User: How can an antibody grip a site that combines exposed hydrophobic strands with a polar helix and charged loops? The target is the crossover junction endodeoxyribonuclease RusA from Aquificota.

Target sequence: MRRREDIVLFLSTLPVPKSNRYIRRKNGQVFKPARVLHWESRALWEIRNQFDGDGFKKPVSVEVYFFLPDRRKRDIDNMLKTLWDILEKANVIANDNLIFATKTVKVPKSGTSGTVIVIKPFRNPKRVIEEYRLHLEEFKKELST

Starting Fv: VH: EVQLLESGGGLVQPGGSLRLSCAASGFTSSNYTMSWVRQAPGKGLEWVSAINGSGGNTYYADSVKGRFTISRDNSKNTLYLQMNSLRAEDTAVYYCAKGATTLSYWGQGTLVTVSS VL: DIQMTQSPSSLSASVGDRVTITCRASQSIPPIVNWYQQKPGKAPKLLIYAFFILGSGVPSRFSGSGSGTDFTLTISSLQPEDFATYYCQQFNIQFRWTFGQGTKVEIK

This is the structural model for those sequences.
């Protein structure tokens, strides 16, 4: 039986925030700016040079590390939305609804920018619930006299 | 679980040729970049070559370019390094390794000795 | 190509010591600097990737830091199994990967 292997990916830039991916013209047309298209094309190329097979089709957990080159304000959720779309387009995951758990970190003082993505098979939800239940039982014991 | 097993090392004279193999098991190697990394006796690690999952892109260190050819047979889950025009400085343990962003799994290596 | 220069080349330490190994890139690099441990006669083992993220199963006494050109590996309390040679490595998308020359950690 073959186990699904972890994937570690690096993107040389930060994802373009989802709120900035589209522009509306006067005639009502909606399009992606050239900057966004360039980012998407580079991201796909970078991923395919690191991973170019069949991606995850079962639940995953995803860790994301955004390496910040400066102190500009950046929202994790806007960058994650763009990142999920790219992972899906690159066939790293079949659909972003497979992401059952995530840990995301903005890493300041990096000197350069970049994104590290770690994708692992998601562990059985019953195991997670049991760990939480054990913690709650310990807490309840501390409250009783 | 994940295993990488190199073979094909040995003693060869300068100017000779040798072909290394790396048998992969426990994962679908065609999904991943694979590399050869070498280590001369008593020396540090030197990256040699890499090949992407499909085999369409190959990369070489300048020290081996034109002499070494990396390839893969994805039907056999096997990585190869064809080494031609061998020189004394190519004497090393040759490791195959899985990954691109990280070299997460390594084989135990195979020794290539280039000597008269 | 980017040169990775480690210091020191070797060091002697006792069990329980705090050990710091540095790696300097010849120019500013992307944040992918990995650290490997190699014991005599064995293949290298990944310790740290992206300069601070611990590899699977790696003890928490190992940590990494850095930015720009300067990166460090720290062992907070050296254990007997930590006597080995340590290598830093830079990754780049163009596959021009380079390793530091190594730092040998020996028992005092």
């Amino acid at each position: 039986m073959r186990r699904r292997e972890d994937i570690v990916l690096f993107l040389s830039t930060l994802p373009v925030p989802k709120s900035n991916r589209y522009i509306r013209r006067k005639n009502g047309q909606v399009f992606k700016p050239a900057r966004v298209l360039h980012w998407e094309s580079r991201a796909l190329w970078e991923i395919r040079n690191q991973f170019d097979g069949d991606g995850f089709k079962k639940p995953v957990s995803v860790e994301v590390y955004f390496f910040l080159p400066d102190r500009r304000k950046r929202d994790i959720d806007n960058m994650l939305k763009t990142l999920w779309d790219i992972l899906e387009k690159a066939n790293v995951i079949a659909n972003d609804n497979l992401i059952f758990a995530t840990k995301t970190v903005k890493v300041p003082k990096s000197g350069t920018s970049g994104t590290v993505i770690v994708i692992k098979p998601f562990r059985n939800p019953k195991r997670v619930i049991e760990e939480y239940r054990l913690h709650l039982e310990e807490f309840k014991k501390e409250l009783s006299t | 679980e994940v295993q990488l097993l190199e073979s094909g090392g040995g003693l060869v004279q300068p100017g000779g040729s040798l072909r290394l193999s790396c048998a992969a098991s426990g994962f679908t190697s065609s999904n991943y970049t694979m590399s050869w990394v070498r280590q001369a006796p008593g020396k540090g690690l030197e990256w040699v070559s890499a090949i992407n999952g499909s085999g369409g892109n190959t990369y070489y260190a300048d020290s081996v370019k034109g002499r070494f050819t990396i390839s893969r047979d994805n039907s056999k889950n096997t990585l190869y390094l064809q080494m031609n025009s061998l020189r004394a400085e190519d004497t090393a343990v040759y490791y195959c390794a899985k990954g691109a962003t990280t070299l997460s799994y390594w084989g135990q290596g195979t020794l290539v000795t280039v000597s008269s | 190509d980017i040169q990775m220069t480690q210091s020191p080349s070797s060091l002697s330490a006792s069990v329980g010591d705090r050990v710091t190994i540095t790696c300097r890139a010849s120019q500013s690099i992307p944040p992918i600097v990995n650290w490997y441990q190699q014991k005599p006669g064995k293949a290298p083992k990944l310790l740290i990737y992206a300069f601070f993220i611990l590899g699977s199963g790696v003890p928490s006494r190992f940590s990494g830091s850095g930015s720009g050109t300067d990166f460090t590996l720290t062992i907070s309390s050296l254990q007997p199994e930590d006597f080995a040679t340590y290598y830093c490595q830079q990754f780049n998308i163009q596959f021009r990967w380079t390793f530091g020359q190594g730092t040998k950690v020996e028992i005092k």

Model: It has to cover nonpolar side chains while giving the polar groups it buries partners to replace water. All structures and outcomes here are computed predictions, plausible but untested by experiment. Numbering runs sequentially along each chain, without an antibody scheme.

User: What happens with heavy-chain L103F and light-chain F95M together?

Model: Predicted binding is about unchanged. Heavy-chain position 103 has no steady target contact either way. Light-chain Met95 sits more closely against target Asn49 than phenylalanine does, but contacts with target Gln50 are lost elsewhere. The starting Fv remains the working design.

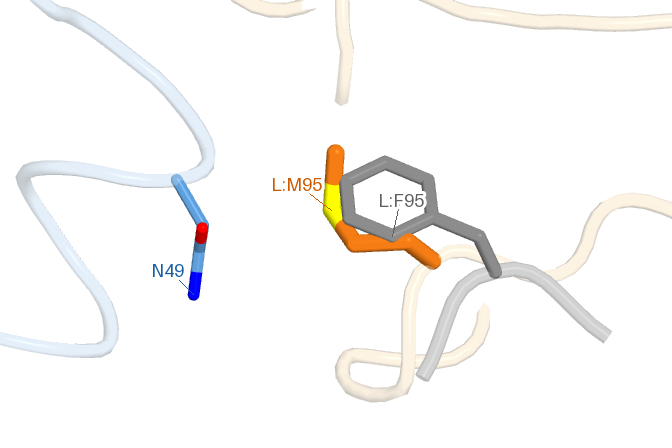
Light-chain F95M beside target Asn49, with the old side chain gray, the new one orange and the target blue. Only one of the repeated predictions is pictured each time, with dashes for its possible hydrogen bonds; a bond that most other predictions lack is treated as absent in the text.

User: And heavy-chain G53R?

Model: This swap is expected to hurt badly and is dropped. The backbone of heavy-chain Gly53 hydrogen-bonds to target Asp52, whereas the arginine variant cannot be placed reliably. Despite the nearby negative charge, this CDR-H2 turn may need glycine's small size or flexibility.

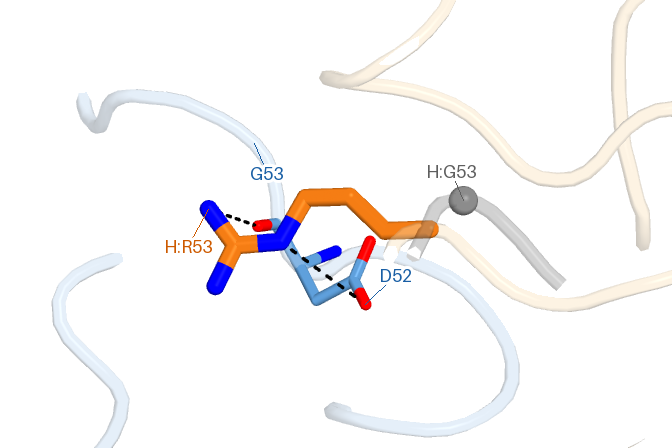
Heavy-chain G53R with target Asp52 and Gly53.

User: What does light-chain F51Y do?

Model: The modelled interaction holds level. Either ring rests against target Phe67, and the hydroxyl finds no new partner, so phenylalanine stays.

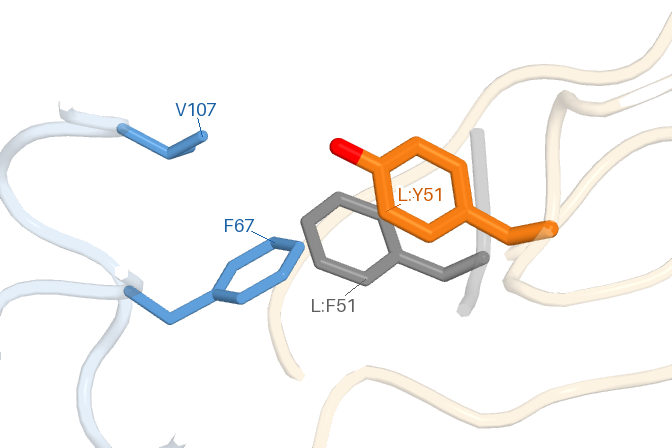
Light-chain F51Y with target Phe67 and Val107.

User: How about heavy-chain K98P?

Model: It is expected to make little difference and is not kept. Proline gives up the lysine's contact with target Glu5. Elsewhere, new packing against target Leu9 and Val116 may offset losses at target Asn49, Gln50 and Phe51.

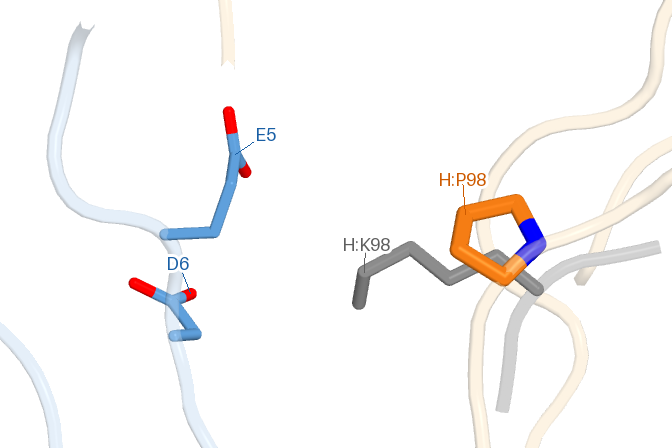
Heavy-chain K98P with target Glu5 and Asp6.

User: Suppose the step is heavy-chain T28E.

Model: Predicted binding hardly moves. Threonine has no lasting contact, while glutamate forms a salt bridge with target Arg2. Exposed ion pairs often barely repay the cost of shedding water, which may apply here. Threonine stays.

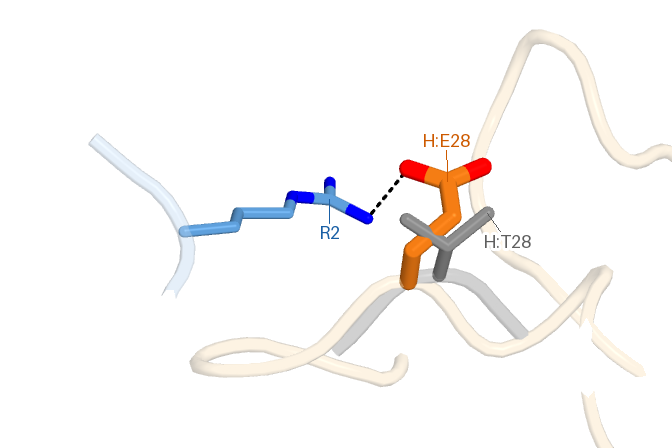
Heavy-chain T28E with target Arg2.

User: What about light-chain Y49R with light-chain I53G?

Model: The pair is predicted to impair binding severely and is discarded. Light-chain Tyr49 covers target Val8 and Val118, and light-chain Ile53 lies against target Tyr65. With both replaced, no dependable pose emerges. Lost hydrophobic cover is a likely cause, though this step cannot apportion blame.

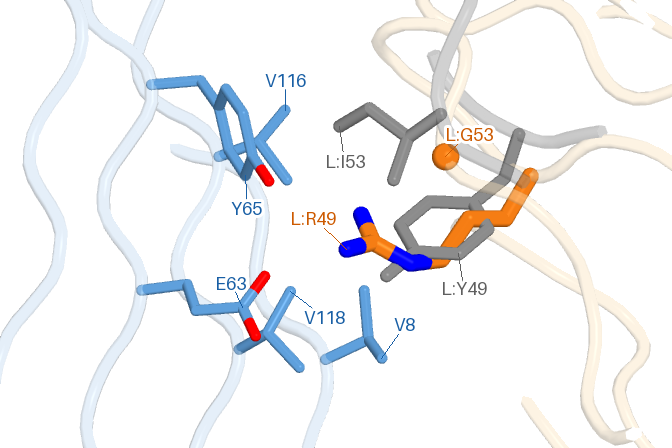
Light-chain Y49R and I53G laid onto the earlier pose, with target Val8, Glu63, Tyr65, Val116 and Val118.

User: And heavy-chain Y59E with light-chain I32T?

Model: The modelled interaction is much the same, and neither swap is kept. Glutamate loses the tyrosine's hydrogen bond to target Asn49, while threonine still meets target Phe10 as isoleucine does.

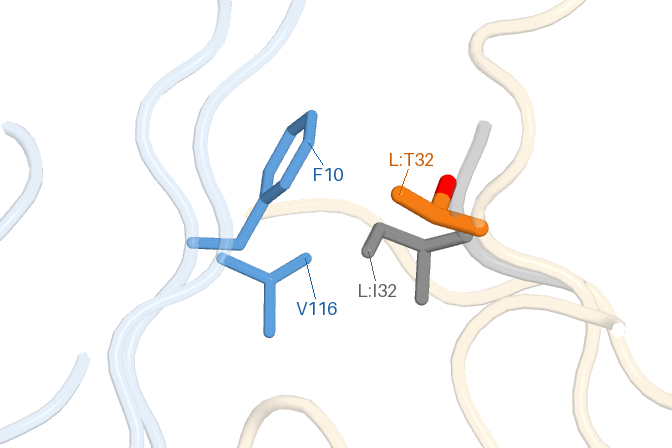
Light-chain I32T with target Phe10 and Val116.

User: What comes of light-chain P31S?

Model: The modelled interaction gets much stronger, and this becomes the working design. Local contacts do not explain it: proline packs against target Phe10 and Phe67, while serine only grazes Phe10.

Removing proline's rigid ring may let the light chain settle differently. Light-chain Pro30 shifts from target Phe10 to Ser12, light-chain Ala50 reaches target Val116, and light-chain Gly68 forms a backbone-to-backbone hydrogen bond with target Ser110, although light-chain Ile93 leaves target Gln50.

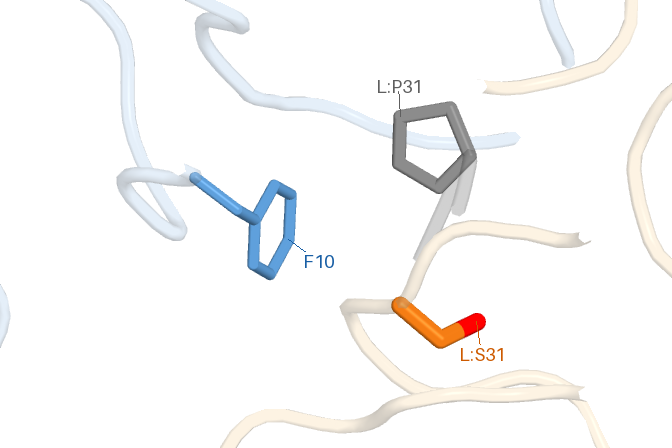
Light-chain P31S with target Phe10, the old binder laid onto the new pose.

User: How does heavy-chain N31Y fare?

Model: It is predicted to improve binding and is carried forward. Tyrosine preserves the packing against target Phe51 and Gly53 and the backbone hydrogen bond with target Asp52. At target Asp54, it trades a hydrogen bond for packing, so its broad ring may cover this loop better. Elsewhere, heavy-chain Lys98 gains a salt bridge to target Glu5, the light-chain Ile93 backbone bonds to target Arg42, and light-chain Phe95 meets target Glu46.

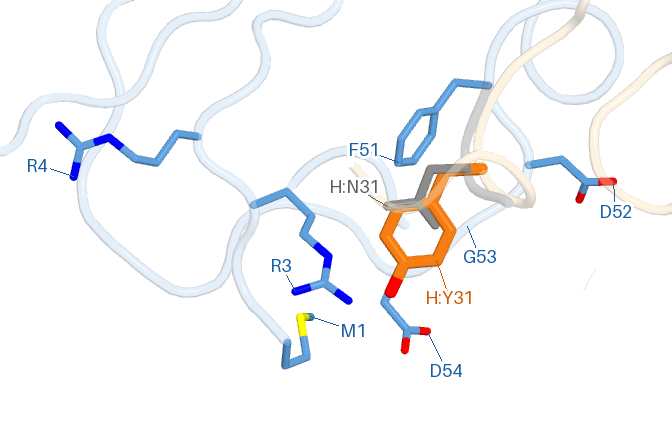
Heavy-chain N31Y with target residues including Phe51, Asp52, Gly53 and Asp54.

User: And light-chain P30F?

Model: That is expected to hurt, so proline stays. Proline sits against target Ser12, whereas phenylalanine lies on target Thr112 and Ser113. Contacts with the target helix at Arg42, Glu46 and Asn49 are lost, suggesting that the bulky ring nudges the antibody out of position.

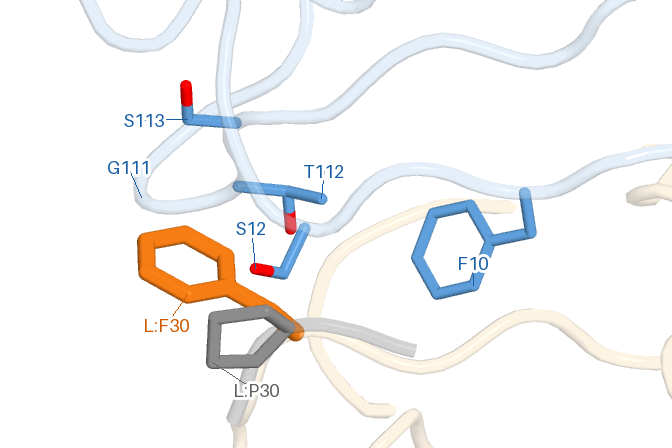
Light-chain P30F with target Phe10, Ser12, Gly111, Thr112 and Ser113.

User: What does light-chain Y49V do?

Model: The modelled interaction gets weaker, and the swap is dropped. Tyrosine spans target Val8 and Val118, but valine only brushes Val8. Though hydrophobic, it seems too short for this patch.

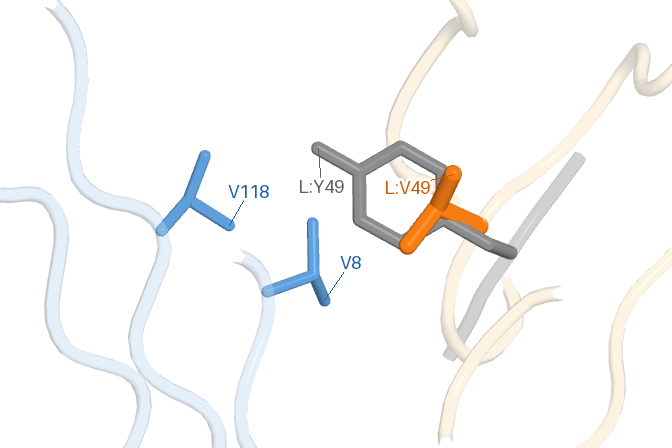
Light-chain Y49V with target Val8 and Val118.

User: How about light-chain I53L?

Model: No real change in binding is predicted. Leucine, similarly sized and equally nonpolar, keeps the contact with target Tyr65. The working design retains isoleucine.

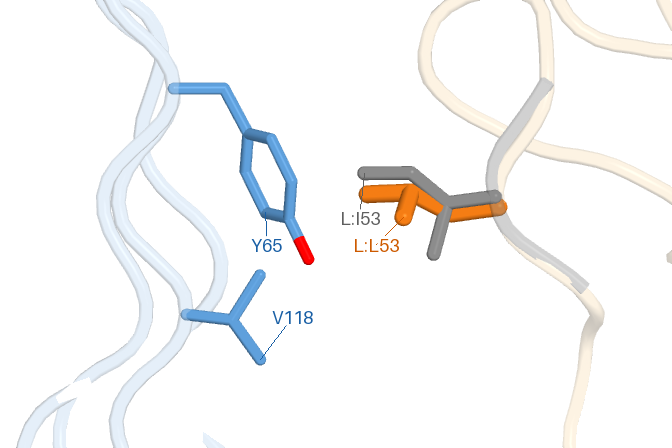
Light-chain I53L with target Tyr65 and Val118.

User: And light-chain I53T?

Model: It is predicted to impair binding greatly and is rejected. Isoleucine's packing against target Tyr65 gives way to glancing contact with Tyr65 and target Glu63. Heavy-chain Thr101 loses hydrogen bonds to target Phe10 and Gln50, and light-chain Ala50 leaves target Val116, despite new light-chain packing at target Phe10. Since leucine is tolerated, this position probably needs nonpolar bulk.

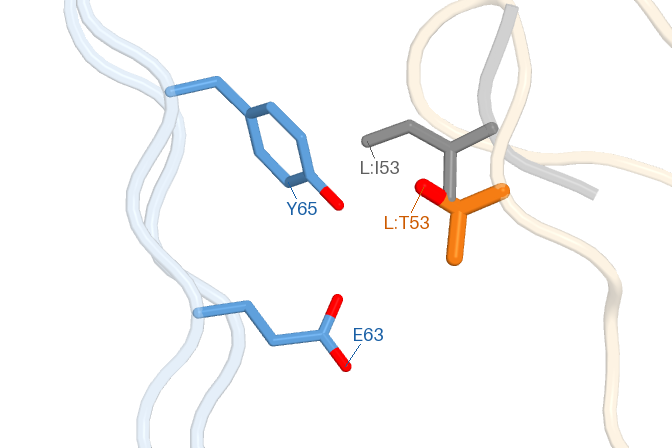
Light-chain I53T with target Glu63 and Tyr65.

User: What if a step combines heavy-chain L103W and light-chain I93V?

Model: Together they are expected to help, and both join the working design. Their own contacts do not show why. Heavy-chain position 103 still lacks a steady target contact, and light-chain Val93 keeps isoleucine's packing against target Ser12 and backbone hydrogen bond to target Arg42. Heavy-chain Thr33 gains a backbone-to-backbone bond with target Gln50, hinting at an indirect effect that cannot be assigned to either swap.

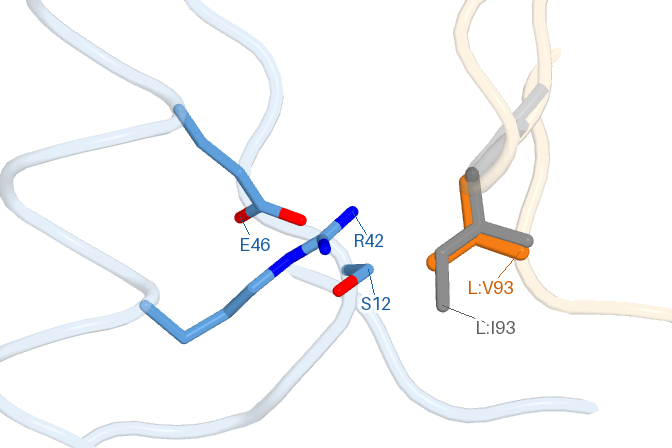
Light-chain I93V with target Ser12, Arg42 and Glu46.

User: What about heavy-chain Y105F?

Model: The expected effect is neutral. Either ring merely skims target Glu5, so the hydroxyl seems unimportant. Tyrosine stays.

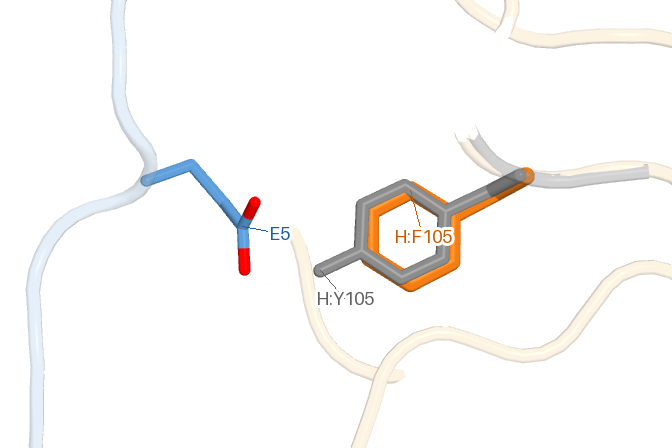
Heavy-chain Y105F with target Glu5.

User: And light-chain Y49S?

Model: The modelled interaction gets far weaker, so tyrosine is retained. Serine loses the contacts with target Val8 and Val118. Heavy-chain Thr101 also loses its packing against target Leu9 and its bond to the target Phe10 backbone, while heavy-chain Thr33 loses its bond to target Gln50. As with valine, insufficient reach is a likely cause, perhaps compounded by polarity.

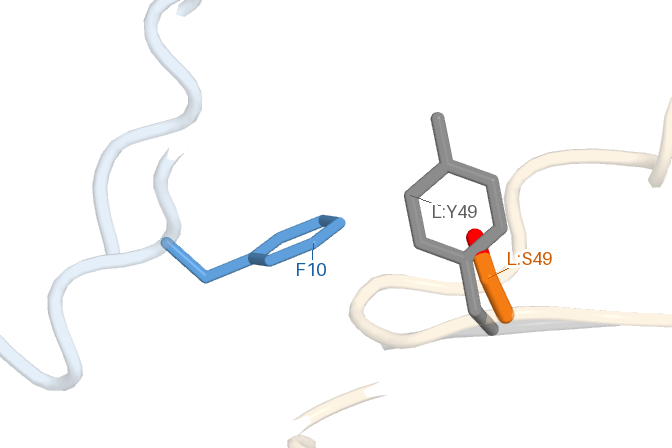
Light-chain Y49S with target Phe10, the old binder laid onto the new pose.

User: Which design comes out best, and what does this target want?

Model: The best carries heavy-chain N31Y and L103W with light-chain P31S and I93V. It has a confidently modelled interface and is predicted to bind far better than the start.

Its sequence: VH: EVQLLESGGGLVQPGGSLRLSCAASGFTSSYYTMSWVRQAPGKGLEWVSAINGSGGNTYYADSVKGRFTISRDNSKNTLYLQMNSLRAEDTAVYYCAKGATTWSYWGQGTLVTVSS VL: DIQMTQSPSSLSASVGDRVTITCRASQSIPSIVNWYQQKPGKAPKLLIYAFFILGSGVPSRFSGSGSGTDFTLTISSLQPEDFATYYCQQFNVQFRWTFGQGTKVEIK

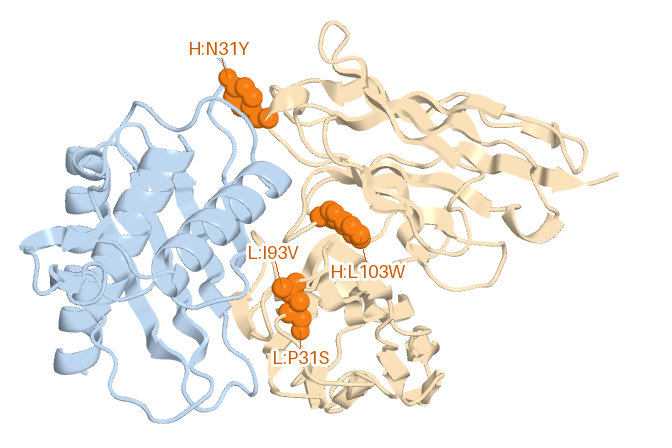
The final complex, with the target pale blue, the binder pale orange and the side chains changed from the start as orange spheres.

The predictions favor hydrophobic cover over the target's strands: a large ring at light-chain 49 for target Val8 and Val118, and isoleucine or leucine at light-chain 53 for target Tyr65. Light-chain Phe51, Phe52 and Phe91 extend that cover, while heavy-chain Thr101 combines strand packing with hydrogen bonds. At the polar edge, they favor tyrosine at heavy-chain 31 along the target loop from Phe51 to Asp54, with heavy-chain Thr33 bonding to the helix backbone.

Loop shape appears to matter too, with serine preferred over proline at light-chain 31, proline over phenylalanine at light-chain 30, and glycine over arginine at heavy-chain 53. An added salt bridge to target Arg2 offers little predicted gain. Above all, the predictions argue against shrinking light-chain 49 or 53, especially to small polar side chains.